User: The target is YedW, a putative transcriptional regulatory protein from Alteromonadales, and the binder is a nanobody. What is the site like?

Target sequence: MPNSFAFQHTTLEFKILVVEDDNLLNEQMSELLTAQGYAVTSCFDGDDALHLAVTQSFNLILLDVMLPGKDGLTMLNILRSCNNTPVIIVSAKHAEEERIKGLSAGADDYLAKPFNSQELLLRVDSVLRRAFKQDGKAPYVTNIEGLEVDSLHQQVSLHGAVVSFTPIEFGLLHILIKNQGQILLKPFLYQVVLNKRFSQYDRSLDMHMSRIRKKLNNAGWDGTRLQTVHGKGYCIK

Starting nanobody: QLQLVESGGGLVQAGGSMRLSCAASRNIEYIEMGWHRQAPGKQRELVAKISYVRTNYADSVKGRFTISRDNTKNTVYLQMNSLKVEDTAVYYCAAREYSSSGLYWGQGTQVTVSS

Predicted complex (target, then binder):
């Protein structure tokens, strides 16, 4: 069935992550967006949302500020350390200070509750148009000495040749390159990319990093630039 | 209100080491914690900070200072090695919560490096 928004995007299917702990509202938003032709993933938990946002490709995230546990402003701050995916924060009408803080922290727009379906669709359309037609400030491809990391397509290539990475390996590499020169902490990498709590006896992060180094070295990029900071975390120099 | 209590300052010879501690009154897991210093007649400057995600260091202390934390004790540490006379300052613990605009400071602790 044709709709006006889907017609505008016939060559690009937009993927939207909806983060809202209220089951009914999340379903209503997700159904409305799906009916407009978007590919929608529903998420009810902040930790799951961060994991999805880092290991999968999304064009837009709708993020409720009032989440239980890790609140939406904390999540937005962490998310902006991971990627530049456009974010619309969803907030209560009386939460004006939280909206200002969210926009200052890097949200692209806000949506005040209660809202109607037209308002949701117009703001989503507006942010997507800005991000994919005129936004030169949020590049999806990072190049470092011939290594290209494309977060929109979740693809890594070196001098034009694709290097195969799993979603977890891609998420780790992308976050490290985005934060080049900075030590990223193990508890953060475990929770956000591996979706589990850090344990000193769990070696899965170290194994993923070893595999990333090997793939980079085999492709001809110096994998020793991915440094282990013992007891702390990892850094790409 | 988040309360910060520093300890560990004092007198040390150049080339020596010292560790500062900052105990927070509540959980610091998602709080950005840091150390700033103010030398006599100078502006307060960032030395190091640590958050849920990362650590950052001022260029003047990279390789010599290490910031760390123990979430079970709600405590942040600054390990200072290879100290120089120019590291002499009052060191302040600071905290910034993501969900508020609040920036909280400790009372400061004096570090004096003698030649």
């Amino acid at each position: 069935m044709p709709n006006s928004f889907a017609f505008q995007h016939t060559t690009l299917e937009f993927k939207i992550l909806v983060v809202e702990d209220d089951n009914l509202l999340n379903e209503q938003m997700s159904e409305l967006l799906t009916a407009q032709g978007y590919a929608v993933t529903s998420c009810f938990d902040g930790d799951d949302a961060l994991h999805l946002a880092v290991t999968q490709s999304f064009n837009l995230i709708l993020l409720d500020v009032m989440l239980p546990g890790k609140d939406g402003l904390t999540m937005l701050n962490i998310l902006r350390s991971c990627n530049n995916t456009p974010v619309i924060i969803v907030s209560a009408k009386h939460a004006e200070e939280e909206r200002i803080k969210g926009l200052s922290a890097g949200a692209d727009d806000y949506l005040a509750k209660p809202f109607n379906s037209q308002e949701l669709l117009l703001r989503v359309d507006s942010v997507l148009r800005r991000a994919f037609k005129q936004d030169g400030k949020a590049p999806y491809v990072t190049n470092i000495e011939g290594l290209e990391v494309d977060s929109l397509h979740q693809q890594v290539s070196l001098h034009g040749a694709v290097v195969s990475f799993t979603p977890i390996e891609f998420g780790l590499l992308h976050i490290l390159i985005k934060n080049q020169g900075q030590i990223l902490l193990k508890p953060f990498l475990y929770q956000v990319v591996l979706n589990k709590r850090f344990s000193q006896y769990d070696r899965s992060l170290d194994m993923h990093m070893s595999r990333i180094r090997k793939k980079l070295n085999n492709a001809g990029w110096d994998g020793t630039r991915l440094q282990t900071v013992h007891g702390k975390g990892y850094c790409i120099k | 209100q988040l309360q910060l209590v520093e300890s560990g300052g004092g007198l040390v010879q150049a080339g020596g080491s010292m560790r500062l501690s900052c105990a927070a009154s509540r959980n610091i897991e998602y709080i950005e914690m840091g150390w700033h210093r103010q030398a006599p007649g100078k502006q307060r400057e960032l030395v190091a900070k640590i958050s849920y995600v990362r650590t950052n260091y001022a260029d003047s202390v990279k390789g010599r200072f290490t910031i760390s934390r123990d979430n079970t004790k709600n405590t942040v540490y600054l390990q200072m090695n290879s100290l120089k006379v120019e590291d002499t300052a009052v060191y302040y613990c600071a905290a910034r919560e993501y969900s508020s605009s609040g920036l909280y400071w400790g009372q400061g602790t004096q570090v004096t490096v003698s030649s």

Expert: The modelled site combines helical target residues, including T74, N77, I78, S81 and F188, with a strand running through I183, L184 and L185. Every structure and binding effect discussed here is computed, with none measured. Numbering is sequential along each chain rather than by an antibody scheme.

User: What happens with Y52->A in the binder's CDR2 and S101->F in its CDR3?

Expert: The starting nanobody has no reliable placement on the target, so its contacts are unknown. The pair is predicted to weaken binding. The variant's placement is also uncertain, leaving no structural explanation.

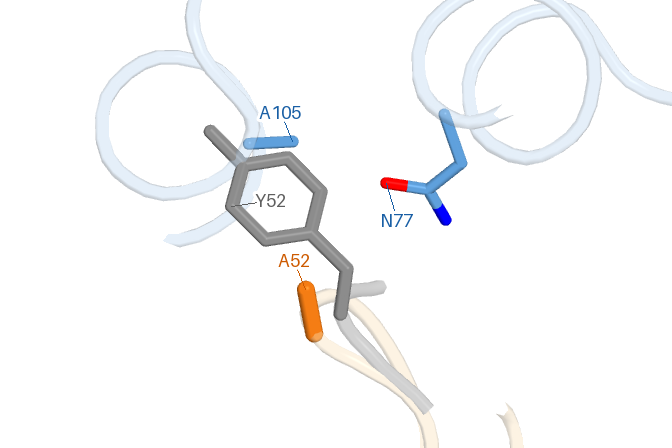
Y52->A is shown near target N77 and A105, with the old side chain overlaid in gray, the new one orange and target residues blue. Dashes in these pictures mark polar contacts in a single prediction; the description keeps to bonds found in a majority of the models.

User: How about Y52->T with V53->K, both in CDR2?

Expert: Again, the original residues have no known partners. The calculation disfavors this trial relative to the start. No dependable pose emerges, and the two effects cannot be separated.

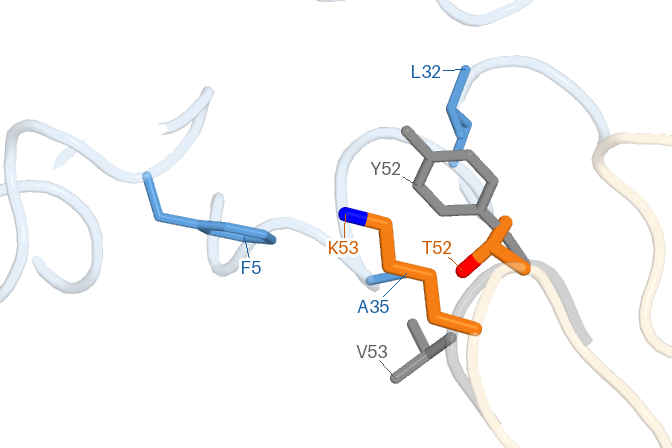
Y52->T and V53->K are overlaid near target F5, L32 and A35.

User: And Y30->E in CDR1 with I50->Y in CDR2?

Expert: What Y30 and I50 touch at the start is likewise unclear. Together the mutations are predicted to be damaging, so the start remains the running best. The model is too uncertain to say why.

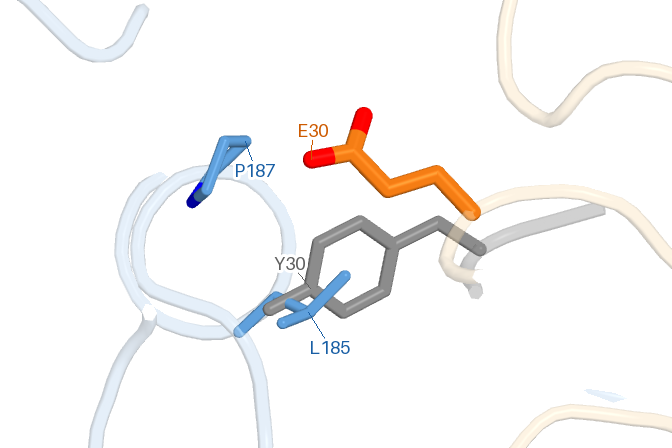
Y30->E is overlaid near target L185 and P187.

User: What does R54->A do in CDR2?

Expert: It trims a long, positively charged side chain, whose contacts are unknown, to a methyl group. This is predicted to strengthen binding greatly, and the variant becomes the running best. The nanobody now has a well-defined pose, with A54 against target L184. A small nonpolar residue probably fits beside the target strand more easily than arginine does.

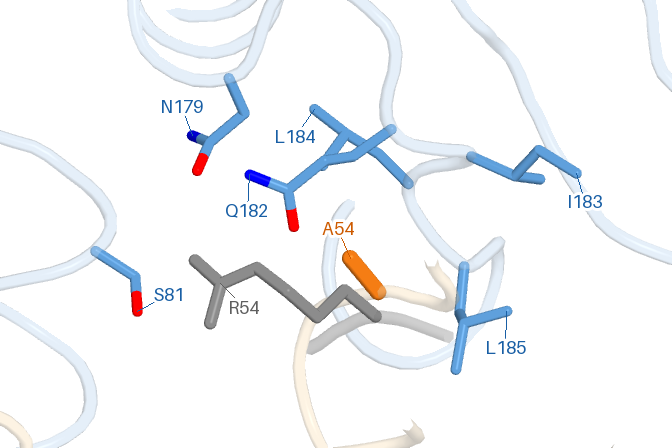
R54->A is shown with target S81, N179, Q182 and L184.

User: With A54 carried forward, what about Y52->N?

Expert: Binder Y52 rests against target I78 and F188. Its replacement is strongly disfavored by the calculation. The pose becomes uncertain, plausibly because short, polar asparagine cannot span those two hydrophobic side chains as a ring can.

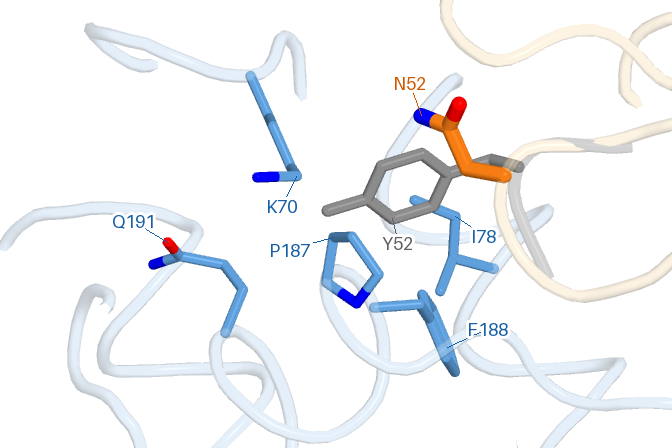
Y52->N is shown with target I78, F188 and Q191.

User: How does Y30->L with V53->D fare?

Expert: Binder Y30 hydrogen-bonds to target K70 and lies against T74 and I78. Binder V53 contacts target S81 and F188, and its backbone hydrogen-bonds to that of L185. The pair is predicted to be highly damaging. No reliable pose remains. Losing the ring or placing a charge beside F188 could each be responsible.

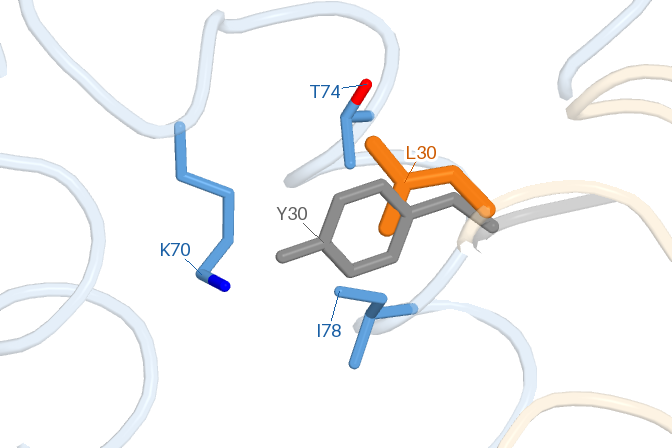
Y30->L is overlaid beside target K70, T74 and I78.

User: What about V53->N together with S100->V in CDR3?

Expert: V53 sits against target S81 and F188, while binder S100 touches target S104 and hydrogen-bonds to its backbone. This trial is predicted to weaken binding sharply. The variant cannot be placed with confidence. It exchanges a nonpolar side chain for a polar one and removes a hydroxyl, and either might be costly.

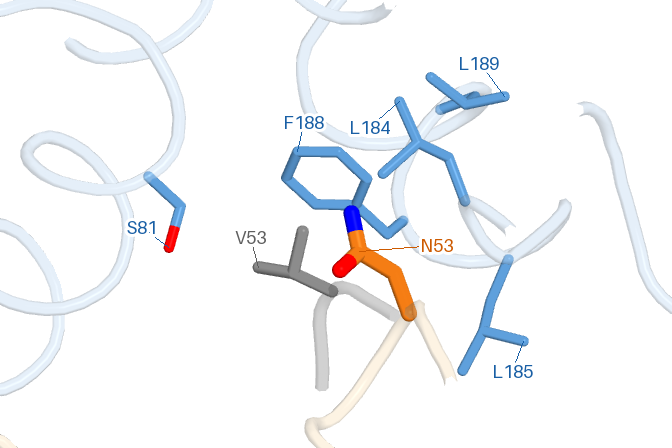
V53->N is overlaid beside target S81, L185 and F188.

User: What comes of T55->I and N56->I in CDR2?

Expert: Binder T55 shares a backbone hydrogen bond with target I183, and N56 only grazes target G181 and Q182. The calculation favors the pair, which joins A54 in the running best. I55 keeps the backbone bond and adds packing against target I183 and L185, while I56 meets Q182, although A54 loses its packing on L184. Better hydrophobic coverage of the strand may explain the gain, but neither mutation can be credited alone.

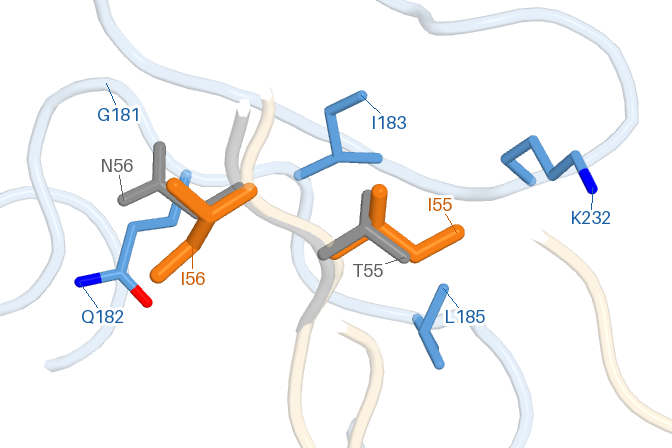
T55->I and N56->I are shown with target Q182, I183 and L185.

User: And Y98->T in CDR3?

Expert: Binder Y98 lies across target L73, N77, K101 and A105. The mutation is predicted to be tolerated, with little change either way, and the running best keeps Y98. Threonine merely brushes N77, so the contacts do not explain the result. The ring may contribute less than its broad footprint suggests.

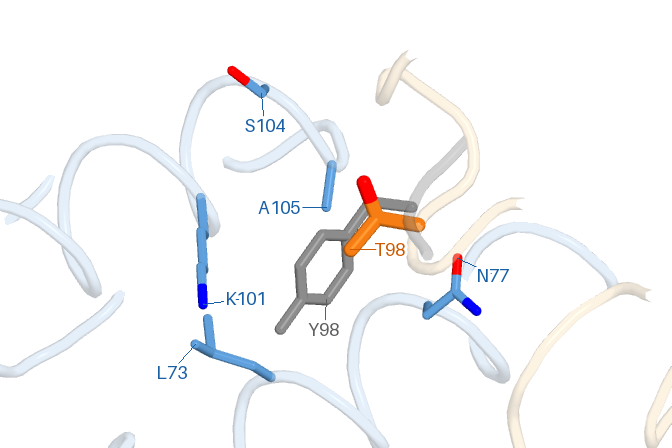
Y98->T is shown with target L73, N77, K101 and A105.

User: What if Y30->F and Y52->F are combined?

Expert: Both binder residues lose a hydroxyl. Y30 bonds to target K70 and contacts T74 and I78, while Y52 contacts I78 and F188. The combination is disfavored by the calculation. Both rings keep their packing partners and F52 adds target Q191, but F30 touches K70 without a hydrogen bond. That loss is a possible cause, though an effect at position 52 cannot be excluded.

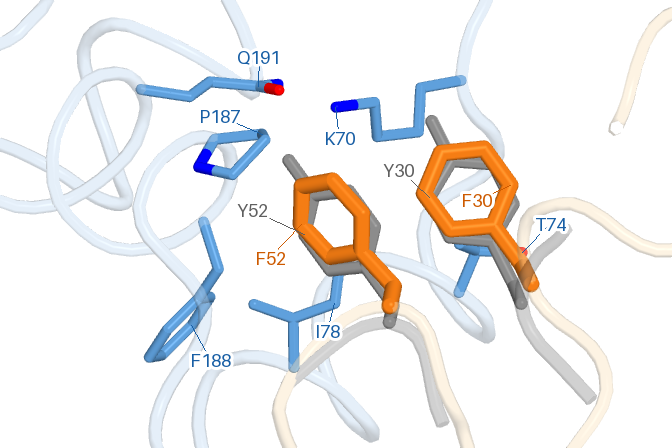
Y30->F and Y52->F are shown with target K70, I78, F188 and Q191.

User: How does A54->R behave with I55 and I56 present?

Expert: Here binder A54 makes only glancing contact with target residues Q182 through L185. Restoring arginine is predicted to be very damaging. Yet R54 hydrogen-bonds to target S81, N179 and Q182, and binder I50 gains contact with L185. The cost of fitting a bulky charged group and stripping away its water may outweigh those bonds.

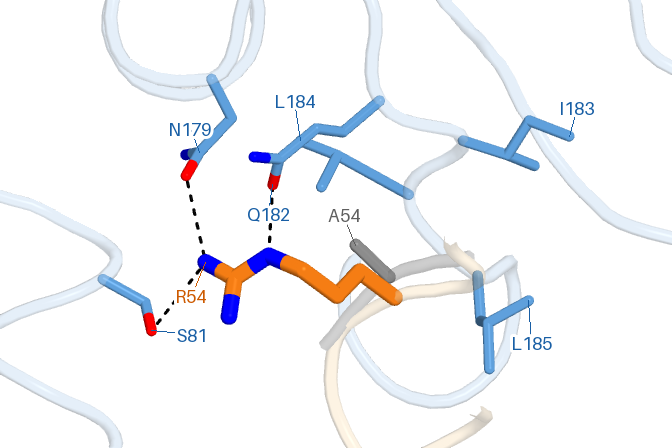
A54->R is shown with target S81, N179 and Q182.

User: What does Y30->W do?

Expert: It replaces the tyrosine that bonds to target K70 and rests on T74 and I78. The calculation strongly disfavors it. W30 touches the same residues without the hydrogen bond, while binder S99 gains a backbone hydrogen bond to target K101. The larger ring probably fits less well and cannot stand in for the hydroxyl.

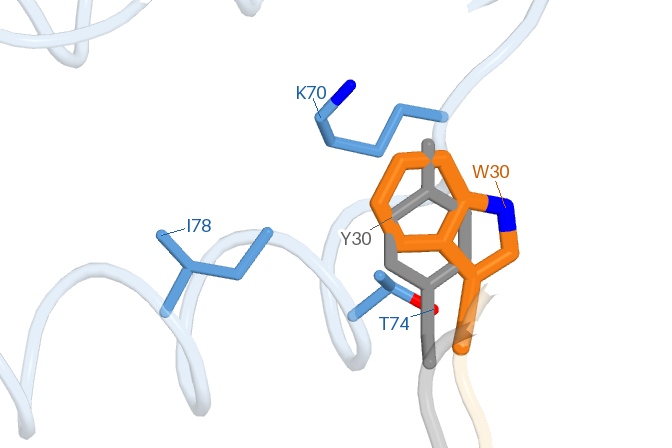
Y30->W is shown with target K70, T74 and I78.

User: And Y30->N with V53->G?

Expert: Binder Y30 engages target K70, T74 and I78, and V53 engages S81, L185 and F188. Changing both is predicted to weaken binding substantially. The pose is no longer well defined. Lost packing at either position could account for this, as could glycine loosening the backbone that pairs with the target strand.

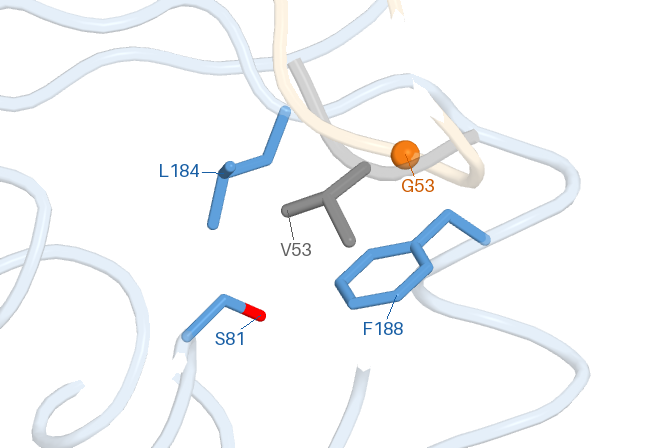
V53->G is shown with target S81, L184 and F188.

User: What about V53->F alone?

Expert: The valine sits against target S81 and F188, with its backbone bonded to L185. Phenylalanine is predicted to be severely damaging. F53 keeps those contacts and adds target L184, but binder I55 loses its packing on I183. This suggests that the extra bulk disturbs the fit of CDR2 along the strand.

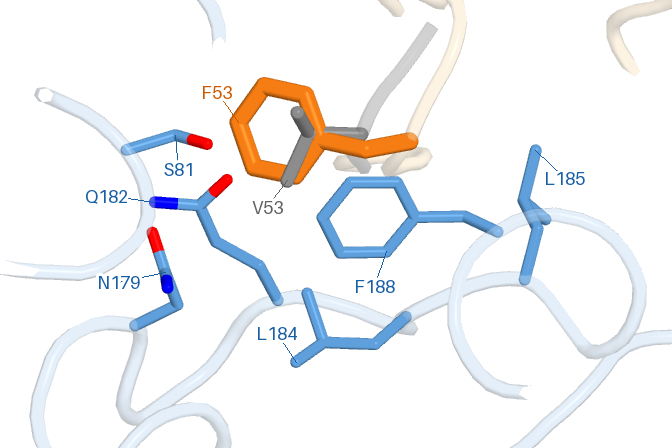
V53->F is shown with target S81, L184, L185 and F188.

User: How does I56->H fare with G102->P in CDR3?

Expert: Binder I56 leans on target Q182, and G102 has no consistent contact with the target. The pair is predicted to be advantageous and enters the running best. H56 still meets Q182, P102 makes no lasting contact, and binder A54 now settles against target Q182 and L184. Histidine may suit the polar glutamine, or proline may stiffen CDR3, but the trial does not distinguish these ideas.

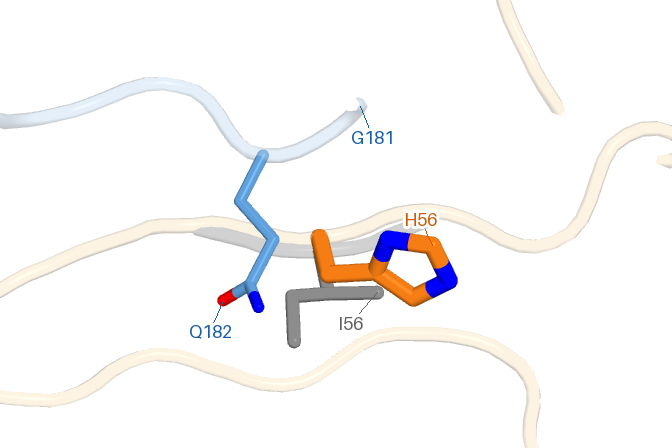
I56->H is shown with target G181 and Q182.

User: Which design is best overall?

Expert: It carries R54->A, T55->I, N56->H and G102->P. It has a confidently modelled interface and is predicted to bind far better than the start.

Final nanobody: QLQLVESGGGLVQAGGSMRLSCAASRNIEYIEMGWHRQAPGKQRELVAKISYVAIHYADSVKGRFTISRDNTKNTVYLQMNSLKVEDTAVYYCAAREYSSSPLYWGQGTQVTVSS

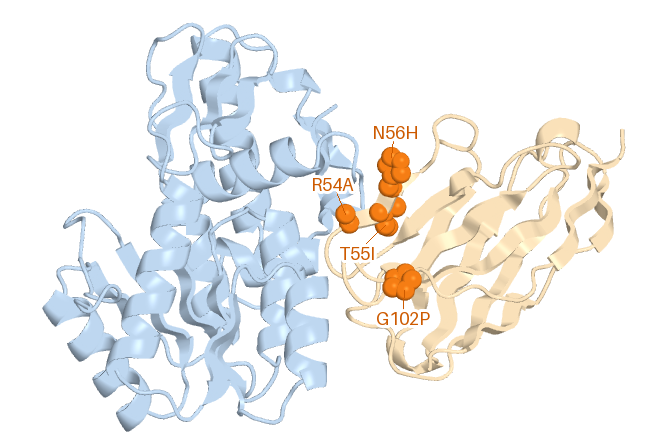
The whole final complex shows the target in pale blue and the binder in pale orange, with side chains that differ from the start as orange spheres.

User: What does this target want from a binder?

Expert: The predictions favor a CDR2 that runs along the target strand, with binder V53 and I55 making backbone hydrogen bonds to L185 and I183. The clearest preference is for small alanine over arginine at binder position 54. Position 53 does best with compact, nonpolar valine. Hydrophobic I55, and H56 with P102, are supported only by paired mutations.

Tyrosine is the preferred residue among those tried at binder positions 30 and 52, covering target T74, I78 and F188. The Y30 hydroxyl may help, although the final model shows only packing against K70. In CDR3, E97, Y98 and S100 meet the target helices around N77 and S104, with threonine tolerated at 98. Framework K62 lies near target K237, a possible repulsion that remains untested.

The predictions argue against tryptophan at binder position 30, asparagine at 52, phenylalanine at 53 and arginine at 54. Polar, charged or glycine replacements at 53 also look unpromising, though each comes with a second mutation. At this site, a side chain's fit appears to matter more than how many neighbors it touches.